The binder, an antibody Fv, covers a mostly helical patch of a DUF3144 domain-containing protein from Chromobacterium. The patch takes in two helical stretches and the short loop between them, and mixes leucines with charged and polar side chains. All structures and binding effects here are computed, with none measured.

Target: MTSPSTLAKPPPAPSQEQQRLLSQTLDACAMAFNCFALLRSTLTALQSQTPPASHQYLLADLSIQVLDDYAARFQHLYAEVQQAPLEAVSETVTTEIPGA

Starting design: VH: EVQLQQSGAELVKPGASVKLSCTASGFTITDYWMHWVKQRPEKGLEWIGRILSAYDYIKYDPKFQDKATITADTSSNTAYLQLSSLTSEDTAVYYCAGAEGKELDYWGQGTTLTVSS VL: DIQMTQSPASLSASVGETVTITCRASGNIDSELAWYQQKQGKSPQLLVYNANNLADGVPSRFSGSGSGTQYSLKINSLQPEDFGSYYCQHIYSSPFTFGGGTKLEIK

Co-folded model of the target and the binder:
């Protein structure tokens, strides 16, 4: 059972869990960046082996554009998560405990 | 032989909209990214966006996201640039360009847009 | 977004001189850079692609160089037909921004 009000501010009891979820979200974004970077590099390498004005060249270029678009979405999410309110955390001076 | 023929000069009032056209001959626009570029004398060349009409995939510079709409009509082999809520800052020459690879290989002759009251 | 800083903004030189125009990218563009020449009253024309490859029909007195964030266009032995404006553009990731341009005038 998920608590639908855990994103609502009071009471301060969920700040440890909120910190863990925010950290896990940042980690997921980083994994996505690495995946997109590898795919982008692979597509660029494949594209270099195709003639311009070929269908394969256009598909590679389209794929790279799509990867860049989604990478930008994850960069935006990453920035938003880093900007998450700190005040709930400071009220409960706690160390982060790894989840299992 | 590849040619990009753009529509003629436009004189329009502030607040209006305009739709500029770019018709290709010698190639089919579904095989190329078609780009739009703005040029004002003191600002040089500014990239507006591009369309790959085979997949209806369009990307804009964020500066033009709320100003420009790029479309294409594959049956007439024509790309379009629509500009809305015109102001004096939109007075410029607008180029369409086609890209075989990543660079802008083929350029239209430009369309002069003048926004004046 | 990657910004292109092009210098100089204007340049005067005599026929026979050698000139160099530079572009700096705010981030790595992996040599995905083009140079264009625009003569007065005309559309731009591609000169150089992939930083150092001459487009078809471009005289060998033009050359491009650079990597990473620093790029140059060199014109050896200037001819009267070389005056006009020059622009770099990165084509690494959208938006595909241009440099501010260089107006080359013949003394």
């Amino acid at each position: 059972m998920t608590s639908p009000s855990t994103l609502a501010k009071p009471p301060p009891a969920p700040s440890q869990e909120q910190q863990r979820l925010l950290s896990q979200t940042l980690d997921a974004c980083a994994m996505a960046f690495n995946c997109f970077a590898l795919l982008r590099s692979t597509l660029t390498a494949l594209q270099s082996q195709t003639p311009p004005a070929s269908h394969q060249y256009l598909l590679a270029d389209l794929s790279i554009q799509v990867l860049d678009d989604y990478a930008a979405r994850f960069q935006h999410l990453y920035a938003e998560v880093q900007q998450a309110p700190l005040e709930a955390v400071s009220e409960t001076v706690t160390t982060e405990i790894p989840g299992a | 032989e590849v040619q990009l023929q753009q529509s003629g000069a436009e004189l329009v009032k502030p607040g209006a909209s305009v739709k500029l056209s770019c018709t290709a001959s010698g190639f089919t626009i579904t095989d190329y990214w078609m780009h739009w570029v703005k040029q004002r004398p003191e600002k040089g060349l500014e990239w507006i966006g591009r369309i790959l009409s085979a997949y209806d995939y369009i990307k804009y510079d964020p500066k033009f996201q709320d100003k420009a709409t790029i479309t294409a009509d594959t049956s007439s082999n024509t790309a379009y640039l629509q500009l809305s809520s015109l102001t004096s800052e939109d007075t410029a020459v607008y180029y369409c360009a086609g890209a075989e690879g990543k660079e802008l290989d083929y350029w239209g002759q430009g369309t002069t847009l003048t926004v004046s009251s | 977004d990657i910004q292109m800083t092009q210098s100089p903004a204007s340049l005067s030189a005599s026929v026979g001189e050698t000139v160099t125009i530079t572009c700096r990218a705010s981030g790595n563009i992996d040599s995905e850079l083009a140079w264009y020449q625009q003569k007065q009253g005309k559309s731009p024309q591609l000169l150089v692609y992939n930083a150092n490859n001459l487009a078809d029909g471009v005289p060998s007195r033009f050359s491009g160089s650079g990597s990473g964030t620093q790029y140059s266009l060199k014109i050896n032995s200037l001819q009267p037909e070389d005056f006009g404006s020059y622009y770099c553009q990165h084509i690494y990731s959208s938006p595909f921004t241009f440099g501010g341009g260089t107006k080359l005038e013949i003394k």

H: and L: mark the binder's heavy and light chains, and unprefixed residues are the target's. Numbering is sequential along each chain. The starting design is the first lead.

## Trial 1: both CDR3 loops

The swaps are H:E100T/H:K102G/L:Y92F/L:S94G. H:E100 and L:Y92 make backbone hydrogen bonds to A53 and R40, and L:S94 hydrogen-bonds to Q65. H:K102 touches Q47 and Y57 and forms a salt bridge with D61.

The predicted binding verdict is strongly unfavorable. No reliable pose emerges. Losing the lysine's bridge is a plausible cause, but four swaps share the blame.

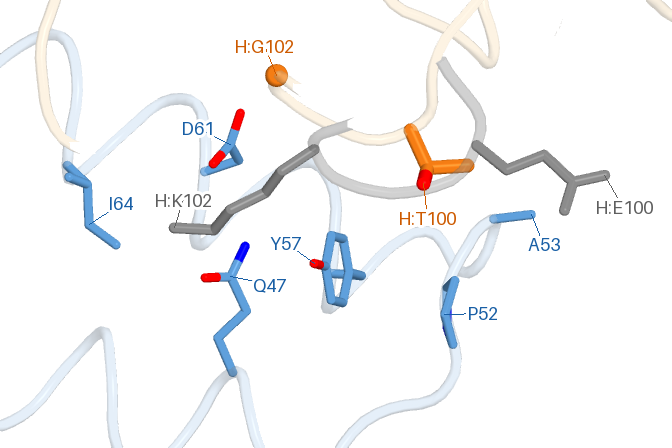
H:E100T/H:K102G laid onto the earlier pose near Q47, A53, Y57 and D61, with old side chains gray, new ones orange and target residues blue. Throughout, dashed lines are the polar contacts of just the one model drawn; the discussion ignores those that don't recur across predictions.

## Trial 2: CDR-H2 and the light chain

In H:L52M/H:K59Q/L:E32I/L:S94R, the outgoing H:L52 rests on L62, and H:K59 lies against Q65 and bridges to D69. L:E32 grazes T44, and L:S94 bonds to Q65.

This set is predicted to hinder binding severely. The complex cannot be placed with confidence. Glutamine cannot keep the D69 salt bridge and arginine may crowd Q65, though neither is tested alone.

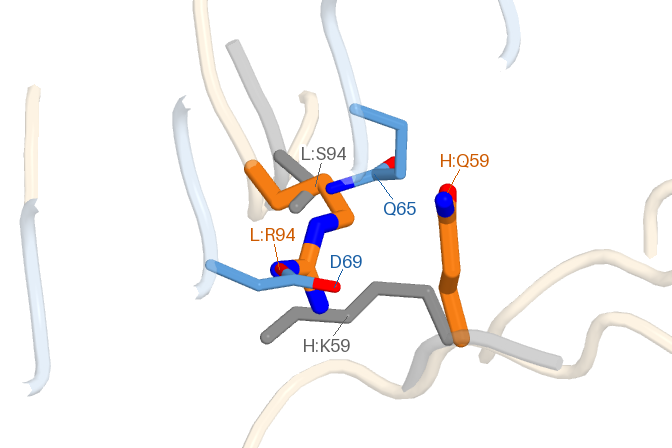
H:K59Q/L:S94R laid onto the earlier pose beside Q65 and D69.

## Trial 3: charges in the CDR3 loops

H:E100T/H:K102D/L:Y92F/L:S93R changes the residues facing A53, D61 and R40, plus a serine that skims R40 and D68.

The variant is modelled as a weaker binder than the current lead. The backbone bonds survive, but H:D102 puts negative charge beside D61, which also loses its hydrogen bond to H:W33 and its bridge to H:R50. Repulsion probably unsettles the whole cluster.

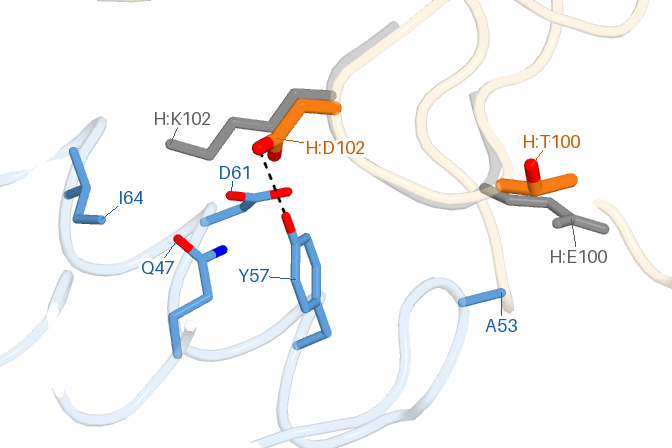
H:K102D/H:E100T with Q47, A53, Y57 and D61.

## Trial 4: H:100 and H:101

H:E100T/H:G101R replaces the glutamate against A53 and a glycine that hardly reaches P52 and Y57.

The pair helps predicted binding and becomes the current lead. H:T100 keeps both A53 contacts, while H:R101 lies against P52 and Y57. Arginine's long, flat-tipped side chain suits such rings, and the charge shift may suit this acidic patch, but the credit is shared.

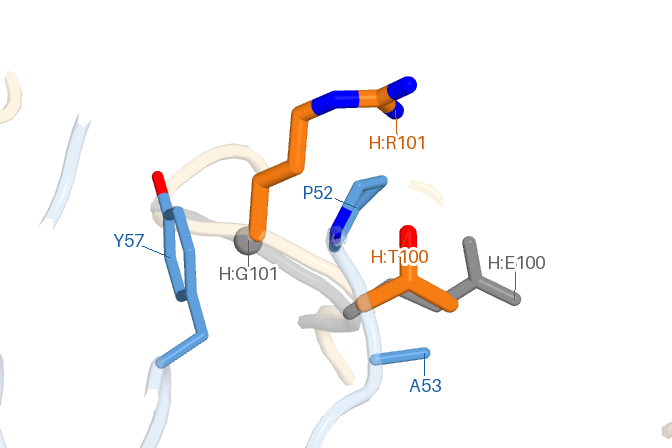
H:E100T/H:G101R beside P52, A53 and Y57.

## Trial 5: L:92

L:Y92F removes the hydroxyl from a tyrosine that leans on R40 and bonds to it through the backbone.

Predicted binding is essentially unchanged, so the current lead stays. Phenylalanine keeps both contacts, suggesting the hydroxyl is dispensable.

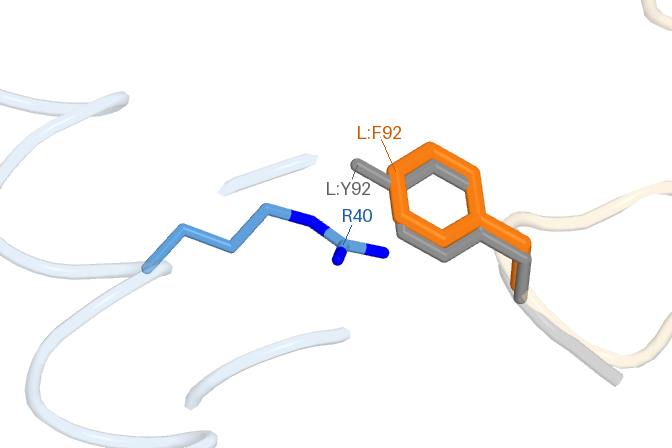
L:Y92F next to R40.

## Trial 6: H:32

H:Y32F alters a ring in faint contact with A53 and L58.

The computed verdict is neutral, and the swap is not kept. Phenylalanine only brushes L58, so there is apparently little at stake.

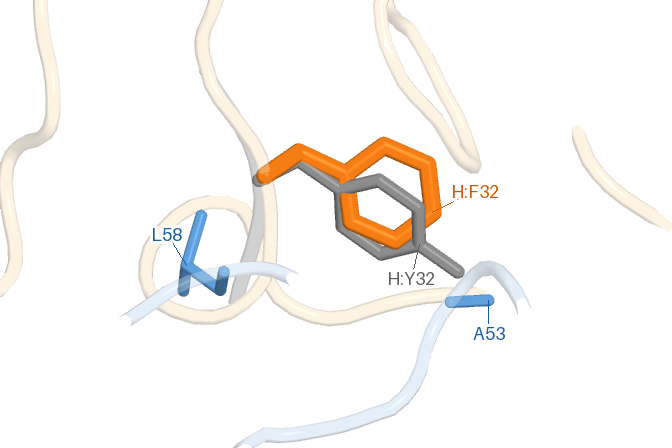
H:Y32F near A53 and L58.

## Trial 7: CDR-L1 and CDR-L3

Next is L:E32Y/L:I91T/L:Y92F/L:S93R. L:E32 grazes T44, L:I91 has no lasting contact, L:Y92 holds R40, and L:S93 skims R40 and D68.

The set is predicted to help binding, and all four swaps carry forward. L:R93 now rests on D68 and the other three contact the target as before, while H:K102 loses some packing on D61. Positive charge near D68 is an attractive explanation, though it is not isolated.

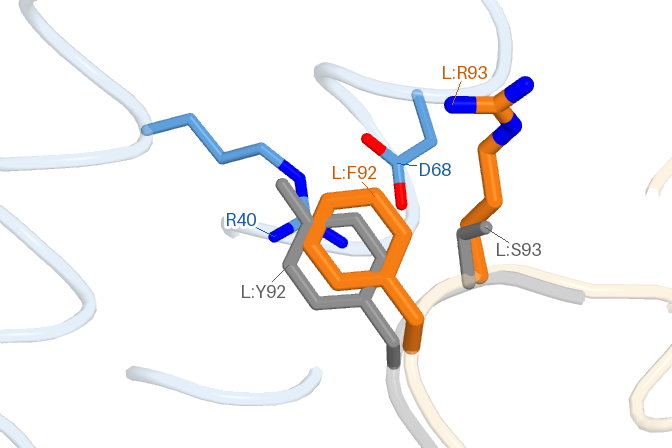
L:Y92F/L:S93R with R40 and D68.

## Trial 8: H:101

H:R101M replaces the arginine lying on P52 and Y57 with a long, uncharged side chain.

This is modelled as a much weaker binder, with no dependable pose. Length alone seems unable to substitute for arginine's charged tip. Still, the starting design docks with glycine here, so lost contacts do not fully explain the drop.

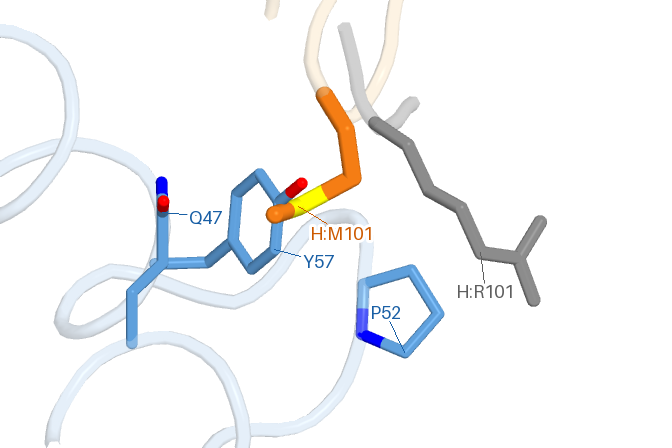
H:R101M laid onto the earlier pose near Q47, P52 and Y57.

## Trial 9: H:32 in a new background

H:Y32F returns, now that the tyrosine sits against A53.

It neither helps nor hurts predicted binding, and is left out. Phenylalanine sits there too, so the ring appears sufficient.

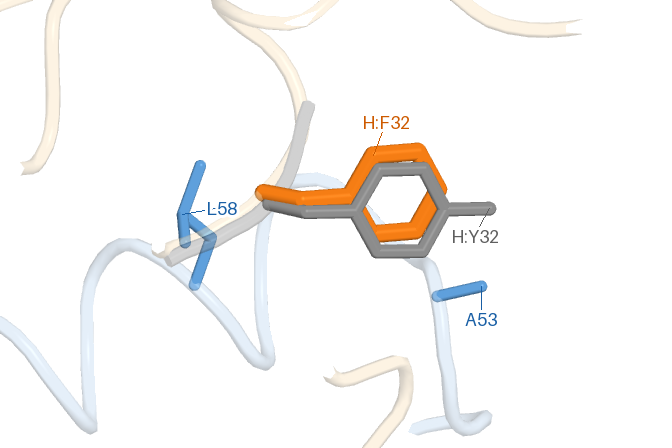
H:Y32F beside A53 and L58.

## Trial 10: H:58

H:I58T changes a CDR-H2 residue with no consistent target contact.

Expected binding stays level, and the current lead stands. Threonine makes no steady contact either, which likely explains the indifference.

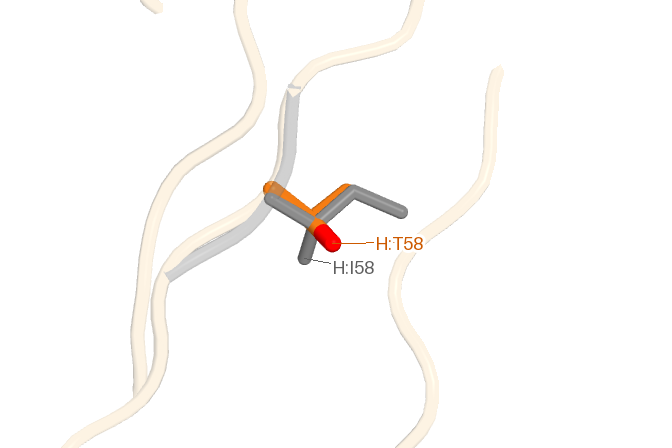
H:I58T, with no target residue close enough to draw.

## Trial 11: H:100 and the light chain

In H:T100Q/L:Y32E/L:F92Y/L:F96W, the old residues hold A53, graze T44, hold R40 and graze Q65, respectively.

The predicted verdict is unfavorable. H:Q100 keeps the backbone bond but stops packing on A53, and L:Y92 still holds R40. L:E32 skims R40 and T44, and L:W96 skims D61. Lost packing or restored negative charge could matter, but these small shifts identify no culprit.

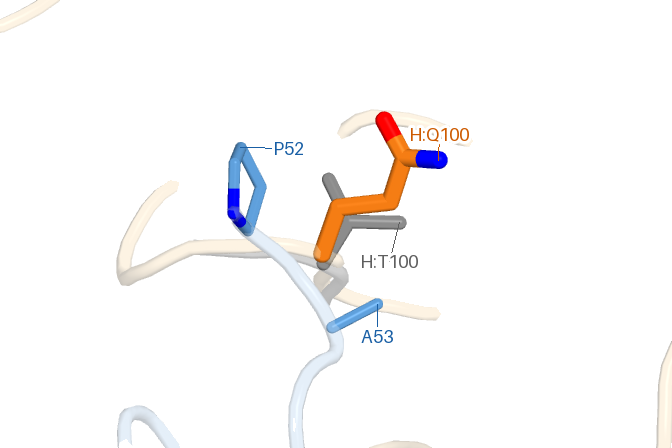
H:T100Q beside P52 and A53.

## Trial 12: three basic residues and a ring

H:Y32F/H:K59R/H:R101H/L:R93N changes the ring on A53, the lysine on Q65 and D69, the arginine on P52 and Y57, and the arginine on D68.

The combination is predicted to hinder binding. H:R59 preserves the salt bridge, but H:F32 leaves A53, H:H101 loses Y57, and L:N93 only brushes D68 and R40. Giving up two arginines, with their reach and charge, is the likely cost.

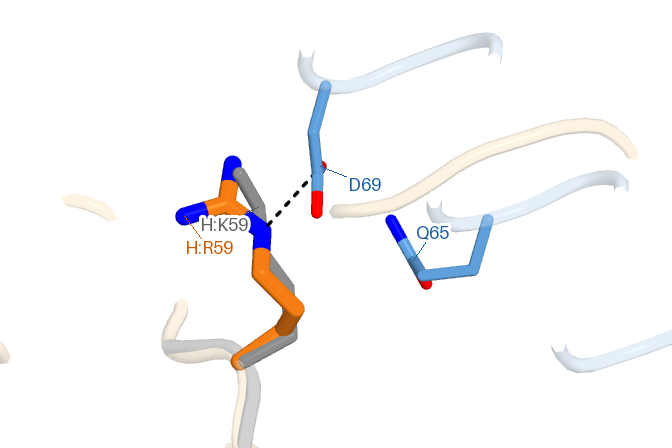
H:K59R with Q65 and D69.

## Trial 13: H:55

H:Y55F alters the ring covering L59 and L62.

The modelled variant is neither stronger nor weaker, so tyrosine stays. Phenylalanine covers both leucines, as expected for a hydrophobic contact.

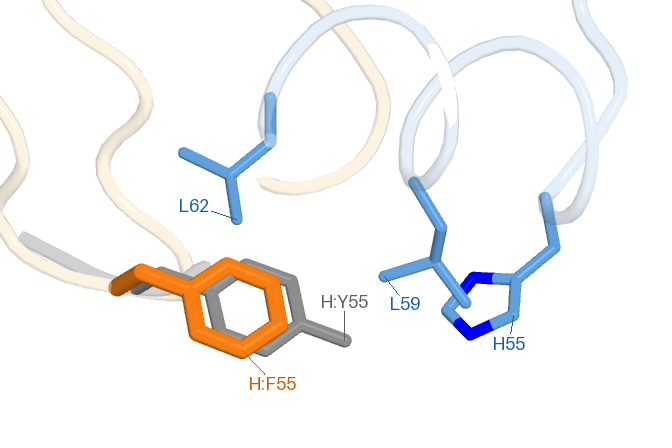
H:Y55F near H55, L59 and L62.

## Trial 14: H:33 and H:59

H:W33D/H:K59F replaces a tryptophan that bonds to D61 and rests on L62 and Q65, along with the lysine bridging to D69.

The pair hurts predicted binding badly. H:D33 brings like charge to D61, and H:F59 retains only Q65. Hydrogen bonds from H:Y57 to D69 and H:K102 to Q47 also disappear, despite small gains elsewhere. Both target aspartates lose partners, which probably drives the decline.

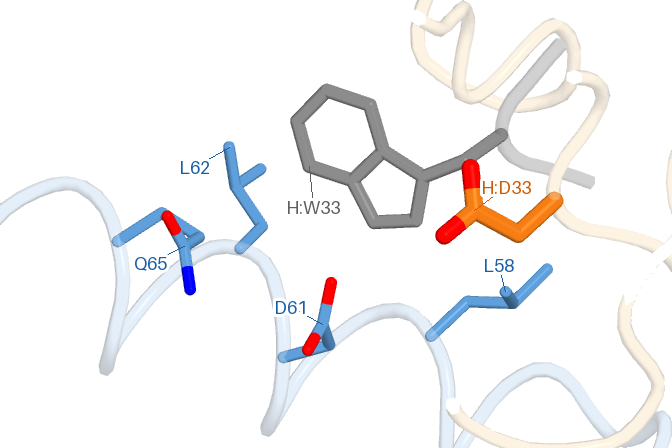
H:W33D among L58, D61, L62 and Q65.

## Trial 15: back to L:92

L:F92Y restores the hydroxyl to the ring against R40.

Predicted binding is about the same, and phenylalanine stays. The packing and backbone bond persist, so either ring seems to serve.

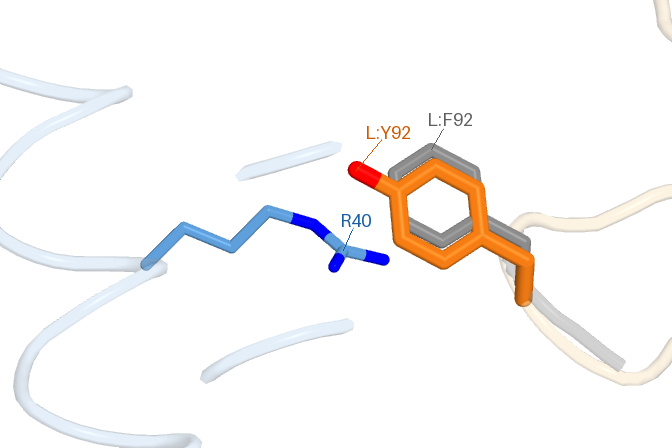
L:F92Y next to R40.

## Trial 16: H:52

H:L52A shortens a leucine that presses against L58 and L62.

The computed verdict is favorable, giving a new current lead. Alanine hardly touches L58, but H:W33 now packs there, and H:D31 and the H:T30 backbone gain hydrogen bonds to H55. Removing bulk apparently lets CDR-H1 settle closer to the target.

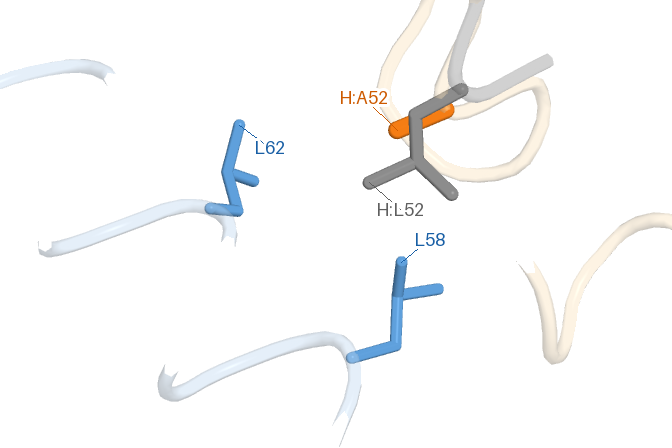
H:L52A beside L58 and L62.

## Trial 17: H:100 and L:93

H:T100L/L:R93I puts hydrophobic side chains at the positions touching A53 and D68.

The pair is predicted to be binding-neutral and is not adopted. Both contacts remain, as does the A53 backbone bond. Unless the two effects cancel, reaching D68 may matter more at L:93 than charge does.

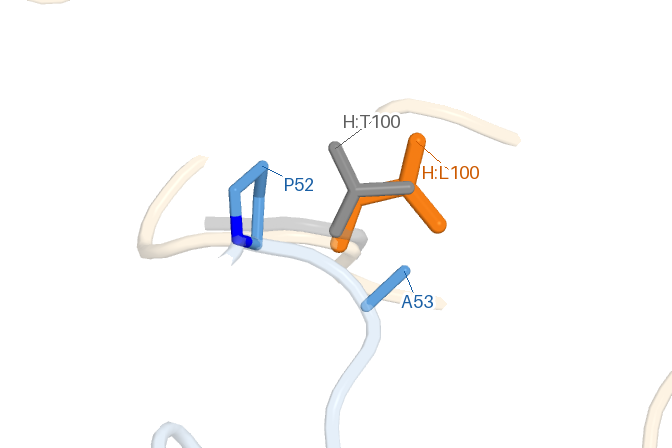
H:T100L near P52 and A53.

## Trial 18: four CDR positions

In H:Y32F/H:R50D/H:T100F/L:R93K, the outgoing H:Y32 and H:T100 rest on A53, and L:R93 on D68. H:R50 bridges to D61 and hydrogen-bonds to Q65.

The variant is modelled as a far weaker binder. Three of the new residues keep their contacts, but H:D50 holds nothing. H:T30 loses H55, and H:K59 and L:S94 lose Q65. The charge reversal near D61 is the main suspect.

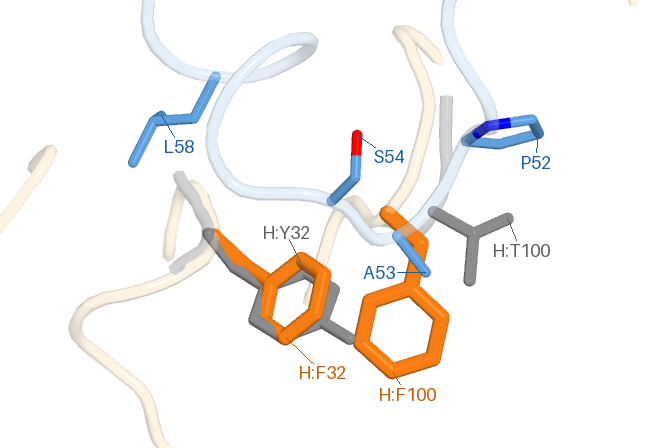
H:T100F/H:Y32F with P52, A53, S54 and L58.

## What this target wants

The best design comes from trial 16 and carries H:L52A/H:E100T/H:G101R/L:E32Y/L:I91T/L:Y92F/L:S93R. It is predicted to bind far better than the start, with moderate confidence in the modelled interface.

Final design: VH: EVQLQQSGAELVKPGASVKLSCTASGFTITDYWMHWVKQRPEKGLEWIGRIASAYDYIKYDPKFQDKATITADTSSNTAYLQLSSLTSEDTAVYYCAGATRKELDYWGQGTTLTVSS VL: DIQMTQSPASLSASVGETVTITCRASGNIDSYLAWYQQKQGKSPQLLVYNANNLADGVPSRFSGSGSGTQYSLKINSLQPEDFGSYYCQHTFRSPFTFGGGTKLEIK

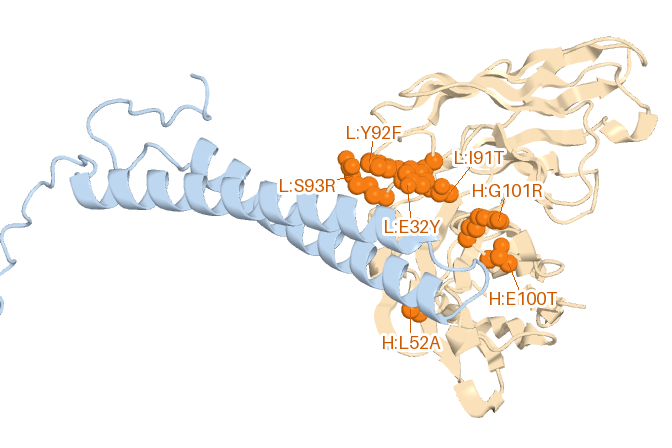
The final complex, with the target pale blue, the binder pale orange and the changed side chains as orange spheres.

The predictions favor positive partners for the target's aspartates: H:R50 and H:K102 at D61, and a basic residue at H:59 for D69. They also favor arginine at H:101 over P52 and Y57, and aromatics at H:33, H:55 and H:57 along the leucine-rich helix. Q65 takes hydrogen bonds from H:R50 and L:S94, and a small residue at H:52 appears to let CDR-H1 reach H55.

There is more freedom at H:100, where the backbone bonds to A53, and at L:93, where several larger side chains reach D68. Tyrosine and phenylalanine score alike at H:32, H:55 and L:92.

The predictions argue against methionine at H:101, against uncharged residues at H:59 and, most consistently, against acids near D61. Every variant with aspartate at H:33, H:50 or H:102 fares worse, although each carries other swaps too.